The target is the bacterial addiction module toxin RelE.

Target sequence: MMKTMKKLVWIGDALKQLKQFPEEIKDSIGYALHQVQEGKVPRNAKPLKGLRPAVMEIVSDYDTNTYRTVYTVKIAEVVYVLHCFQKKSKRGIKTPKQEVELIKQRLREAEILSQNKR

Starting binder sequence: MDEEIEELIREYLEAIEELKIVFPENPEMAEDYKEEFEELLKLDEEEMREDLRSMLEVLKKAVEQFEEERKRRER

Predicted starting complex, target first:
């Protein structure tokens, strides 16, 4: 049976930010997002705590840098990519408040878009 | 109403335990899902139902995928 592919929608400048990442990171995130579109869960994805509705983040490491890609899971047939950003340090450093607030804003935008696209 | 939520809770907790078994090399993933579960329980009933359904679907799919990957390595 052919798998249903979810539509991929980029909020704000998320795609522009992704395009600035190293090529290896772009390839990794692209593969992971393709898995998400197939309804799969990438091995490097985890829930991002404390956001409503629930969202996931893809964690991609290259050299000494960590890159995060945040996407939605609740909206049928569409994956909204909310934010792509780089963290300078690895695990143990919390996501900066500025990034969290941007993700919250774009999550609200995605919810509005999903209701309007009925 | 509360019967569906009770079932979703039971299934979610079972899936977290399964995740630990099928993907033991990343115990932090199971902990991340457990922490999200604790946040979901703070929601009102309708939001809890919706979010539990969504996250349970994600979690079950992850368990299924990682189990398939583990079996392929053992062969």
């Amino acid at each position: 049976m052919m798998k249903t592919m979810k539509k991929l929608v980029w909020i704000g400048d998320a795609l522009k930010q992704l395009k600035q990442f190293p090529e290896e990171i772009k390839d990794s995130i692209g593969y992971a997002l393709h898995q998400v579109q197939e309804g799969k869960v990438p091995r490097n994805a985890k829930p991002l705590k404390g956001l409503r509705p629930a969202v996931m983040e893809i964690v991609s490491d290259y050299d000494t840098n960590t890159y995060r890609t945040v996407y939605t899971v609740k909206i049928a047939e569409v994956v909204y990519v909310l934010h792509c950003f780089q963290k300078k340090s690895k695990r143990g450093i919390k996501t900066p408040k500025q990034e969290v607030e941007l993700i919250k804003q774009r999550l609200r935008e995605a919810e509005i878009l999903s209701q309007n696209k009925r | 109403m509360d019967e569906e939520i009770e079932e979703l809770i039971r299934e979610y907790l079972e899936a977290i335990e399964e995740l630990k078994i099928v993907f033991p090399e990343n115990p932090e993933m199971a902990e991340d899902y457990k922490e999200e579960f604790e946040e979901l329980l703070k929601l009102d009933e309708e939001e809890m139902r919706e979010d539990l359904r969504s996250m349970l679907e994600v979690l079950k799919k992850a368990v299924e995928q990682f189990e398939e990957e583990r079996k392929r390595r053992e062969r």

All structures and changes in binding described here are predictions, not measurements.

## Step 1: M55→A

The starting binder is the first template, and M55→A in its third helix lowers predicted affinity. The methionine lies against the target's P47 and A54, whereas with alanine the binder cannot be placed reliably. A single methyl group probably cannot reach the nonpolar surface that the long, flexible methionine covers. The template keeps M55.

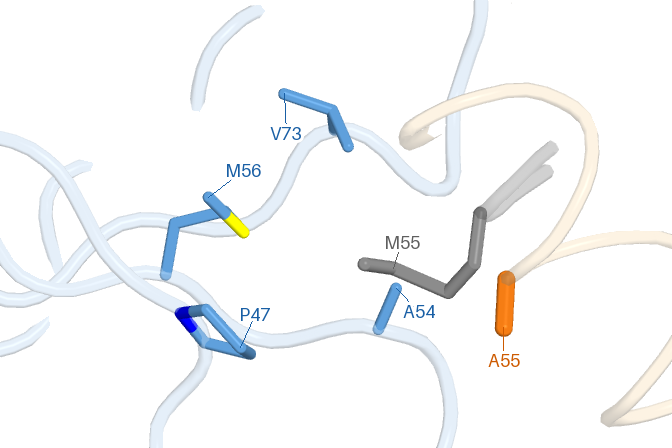
M55→A, with the old side chain in gray, the new one in orange and target residues P47, A54, M56 and V73 in blue. In every panel, a dashed line is a polar contact in that particular model; the discussion ignores those that don't recur across predictions.

## Step 2: F66→I

Further along helix 3, F66→I leaves predicted affinity about the same. Both phenylalanine and isoleucine rest against the target's R43. Since a branched aliphatic side chain does about as well, the aromatic ring seems to add nothing special here. The mutation is not carried forward.

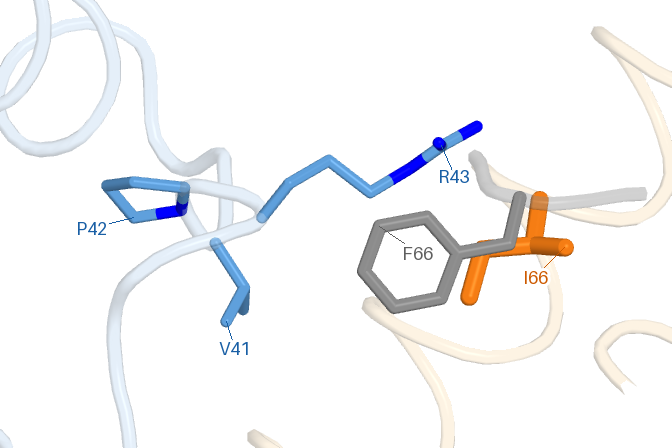
F66→I beside target residues V41, P42 and R43.

## Step 3: F23→Y

With F23→Y, in the binder loop ahead of helix 2, the modelled interaction gets stronger. Phenylalanine already touches the target's R43, and tyrosine keeps that contact while adding a hydrogen bond to the R43 backbone. The binder's M29 also comes into contact with target residues A45 and K46. The added hydroxyl may anchor the loop and help the adjoining helix settle. This variant becomes the template.

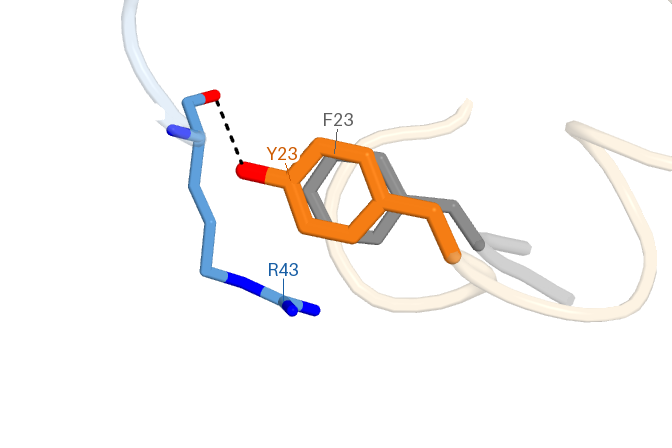
F23→Y beside the target's R43.

## Step 4: Q65→M

The predicted effect of Q65→M, in helix 3, is strongly negative. Glutamine lies against the target's K40 and forms a hydrogen bond to the backbone of V41. Methionine touches both residues but has no amide to make that bond, and the binder's M29 loses its contacts with the target's A45 and K46. Nonpolar contact appears to be a poor substitute for a well-placed polar one, so Q65 stays.

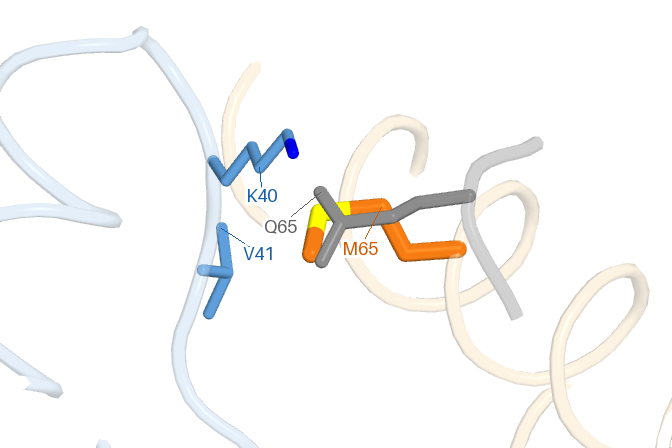
Q65→M with target residues K40 and V41.

## Step 5: S54→A

S54→A, also in helix 3, has an essentially neutral predicted effect. Serine only grazes the target's K74, while alanine sits more closely against it. Alanine generally suits helices too, yet neither feature brings a clear gain here, and the template retains serine.

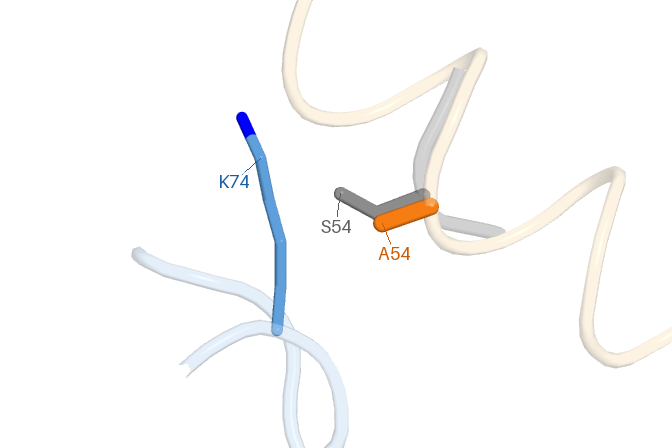
S54→A next to the target's K74.

## Step 6: K61→E

Reversing a charge in helix 3 with K61→E leaves the modelled interaction much as it was. Glutamate leans on the target's V41 as lysine does, probably through the methylene groups that both have. Elsewhere, the salt bridge from the binder's E35 to the target's K49 disappears at no evident net cost. The template is unchanged.

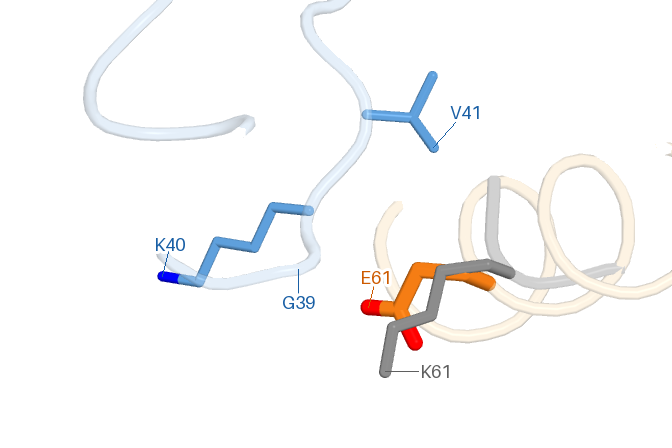
K61→E with target residues G39, K40 and V41.

## Step 7: E36→I

Predicted affinity is lower after E36→I in helix 2. Glutamate touches the target's P47, and isoleucine touches both P47 and K49, but the neighbouring contacts rearrange. The binder's D32 trades close packing for a salt bridge with target K46, and binder E39 gains a hydrogen bond to the backbone of target G50. Meanwhile, binder M29 loses contact with target A45 and K46. The lost packing may outweigh the additions, though the contacts alone do not settle this. E36 remains.

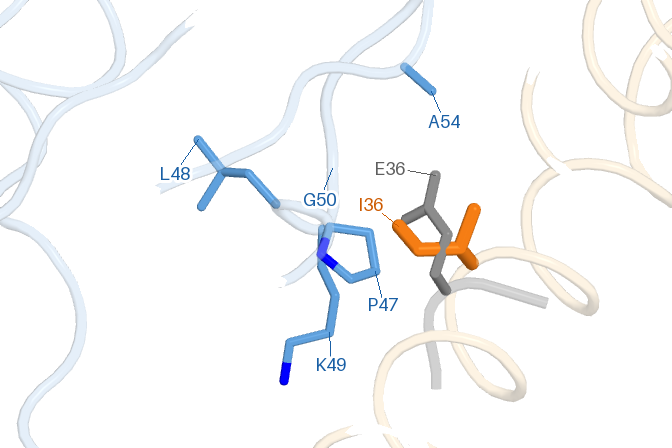
E36→I among target residues P47, L48, K49, G50 and A54.

## Step 8: K61→I

Back in helix 3, K61→I makes little difference to predicted affinity. Isoleucine preserves the contact with the target's V41, and the binder's D51 gains one with the target's R52. Positive, negative and nonpolar side chains all fare alike at position 61, which suggests that its charge matters little. Lysine stays in the template.

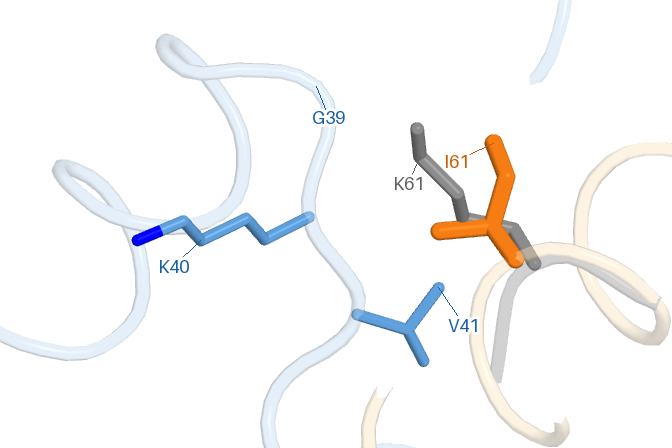
K61→I alongside target residues G39, K40 and V41.

## Step 9: A62→K

The modelled interaction gets much weaker with A62→K in helix 3. Alanine sits against the target's V41, and the lysine variant has no dependable bound arrangement. One plausible cause is the cost of drawing a charged group out of water and onto a nonpolar surface, with the target's positive R43 nearby. The mutation is dropped.

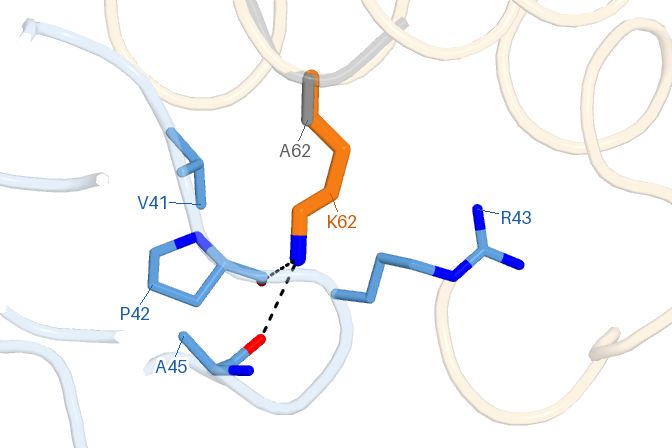
A62→K with target residues V41, P42, R43 and A45.

## Step 10: A62→F

At the same position, A62→F gives higher predicted affinity. Phenylalanine keeps alanine's contact with the target's V41 and extends to R43. Binder D51 also meets target R52, although that contact appears in step 8 without a benefit. The likelier explanation is that the ring covers more of the valine and arginine side chains. There is evidently room for a large residue, so lysine's problem is probably its chemistry. The template now carries F23→Y + A62→F.

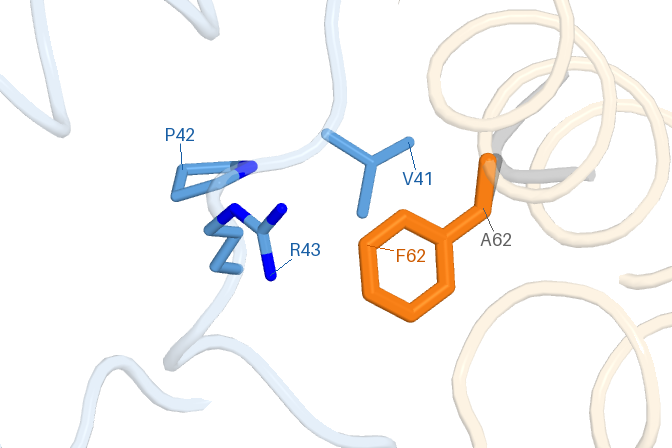
A62→F with target residues V41, P42 and R43.

## Step 11: Y33→F

Y33→F, in helix 2, has a large negative predicted effect. Tyrosine rests on the target's P47, but with phenylalanine the binder's placement becomes uncertain. Only a hydroxyl is removed, and no hydrogen bond from it to the target is seen, so the contacts do not explain the loss. Even a conservative mutation can matter greatly, and Y33 is retained.

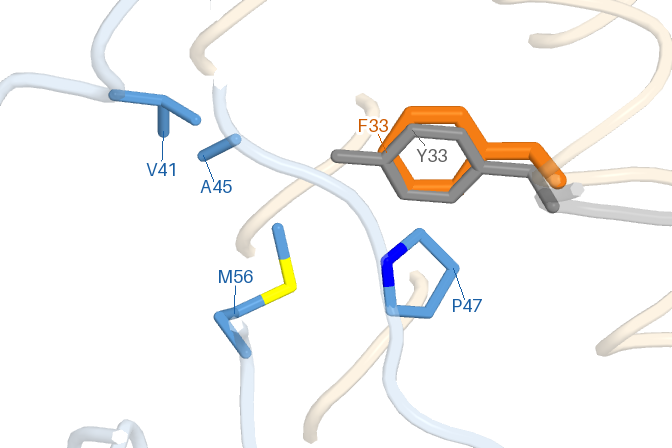
Y33→F among target residues V41, A45, P47 and M56.

## Step 12: V58→F

Predicted affinity is far lower with V58→F in helix 3. Valine nestles among the target's V41, M56 and V73, while the phenylalanine variant yields no convincing complex. Both side chains are hydrophobic, which points to shape: the ring is probably too big for a space that valine already fills. The template keeps V58.

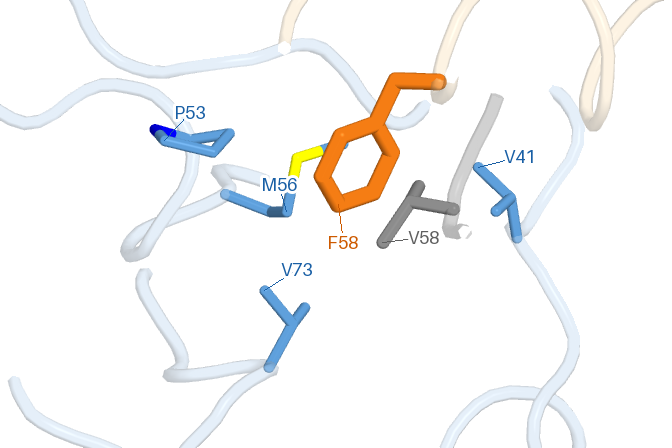
V58→F among target residues V41, P53, M56 and V73.

## Step 13: Q65→W

Q65→W, in helix 3, makes the modelled interaction far weaker. Glutamine supplies a contact with the target's K40 and a hydrogen bond to the V41 backbone, whereas tryptophan leaves the binding mode unresolved. Its indole can donate a hydrogen bond, but is bulky and has a different geometry. Together with step 4, this suggests that the site depends on a slim amide meeting the target backbone. Glutamine stays.

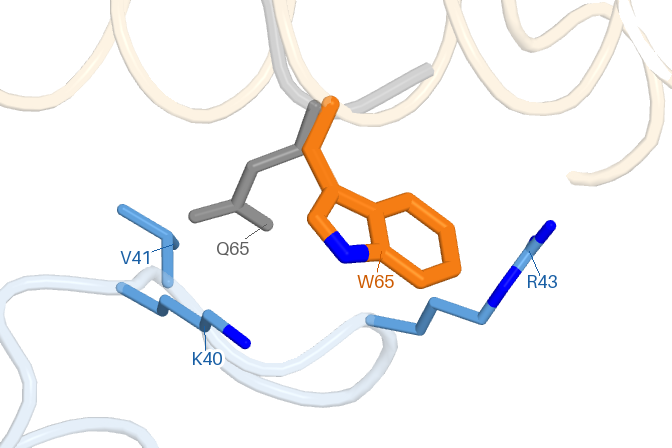
Q65→W, overlaid on the earlier design's pose, with target residues K40, V41 and R43.

## Step 14: R73→Y

Near the end of helix 3, R73→Y is roughly neutral for predicted affinity. In the starting design this arginine lies near the target's R43, so removing its charge might be expected to relieve repulsion. In the current template, however, it has no lasting contact with the target, and neither does tyrosine. The mutation is set aside.

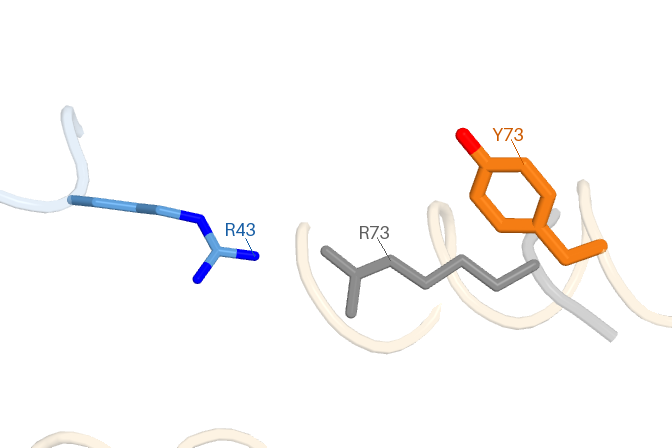
R73→Y shown with the target's R43.

## Step 15: D51→E

With D51→E, early in helix 3, predicted affinity is much lower. Aspartate lies against the target's R52 and forms a salt bridge with it in this template. Glutamate has the same charge, yet no trustworthy complex emerges. Its extra methylene may push the carboxylate out of position or crowd the interface, implying that reach matters as well as charge. D51 is kept.

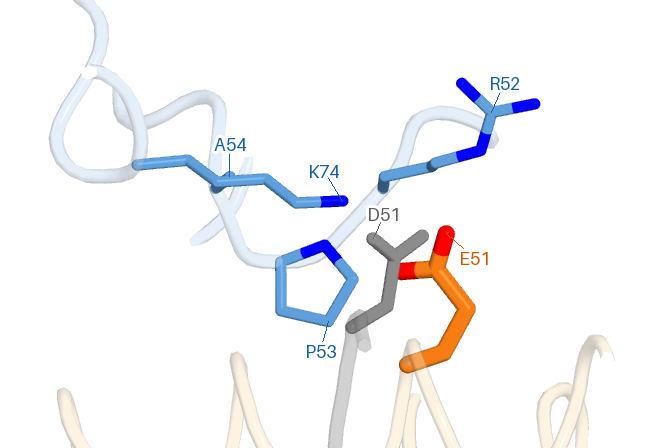
D51→E with target residues R52, P53, A54 and K74.

## Step 16: F66→R

The predicted effect of F66→R, in helix 3, is positive. Arginine lies against the target's R43 as phenylalanine does, even though this brings two positive charges together. Binder Q65 gains side-chain contact with target V41, while binder E39 loses contact with target K49. Arginines can stack their flat guanidinium groups, and nearby binder glutamates may offset the repulsion, but the contacts give no firm explanation. R66 joins the template.

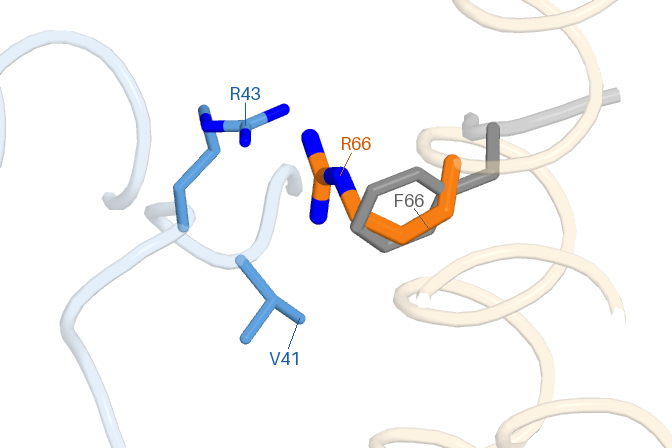
F66→R beside target residues V41 and R43.

## Step 17: K61→Q

The modelled interaction holds about steady with K61→Q in helix 3. Lysine and glutamine both touch the target's K40 and V41. As with glutamate and isoleucine, the contact seems to ask little of the side chain's chemistry, and the template keeps lysine.

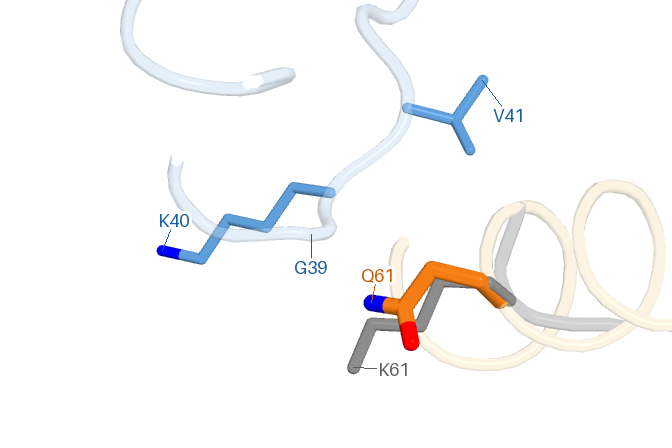
K61→Q with target residues G39, K40 and V41.

## The resulting design

The best design overall is the template from step 16, carrying F23→Y + A62→F + F66→R. Its predicted affinity is far higher than that of the starting binder, and its interface is modelled with confidence.

Final binder sequence: MDEEIEELIREYLEAIEELKIVYPENPEMAEDYKEEFEELLKLDEEEMREDLRSMLEVLKKFVEQREEERKRRER

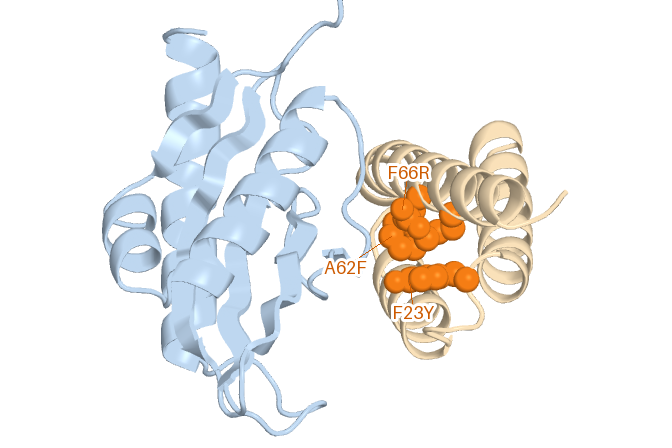
The whole final complex, with the target in pale blue, the binder in pale orange and the side chains that differ from the start as orange spheres.

## What RelE wants from a binder

The predictions favor a closely fitted nonpolar centre. Binder M55 spreads over the target's P47, A54 and M56, the compact binder V58 fits among target V41, M56 and V73, and binder Y33 covers target P47. On either side they favor polar residues of a particular reach: glutamine at binder position 65 for the backbone of target V41, and aspartate at 51 for target R52. Glutamate is also preferred to isoleucine at binder position 36.

All three retained mutations touch the target's R43. Around it, the predictions favor tyrosine at binder position 23, phenylalanine at 62 and arginine at 66, with binder E25 and E69 supplying salt bridges. The hydrogen bond first seen from binder Y23 is not evident in the final model, so it may not be the whole reason for that gain. Binder R66 is tried only with Y23 and F62 present, and its benefit may depend on them.

Binder positions 54, 61 and 73 tolerate the mutations tried but offer no predicted gain. The predictions argue against shortening the binder's M55, enlarging V58, placing lysine at 62 or giving up the amide at 65. They also disfavor the seemingly mild Y33→F and D51→E, where a single hydroxyl or methylene makes a large difference to predicted affinity.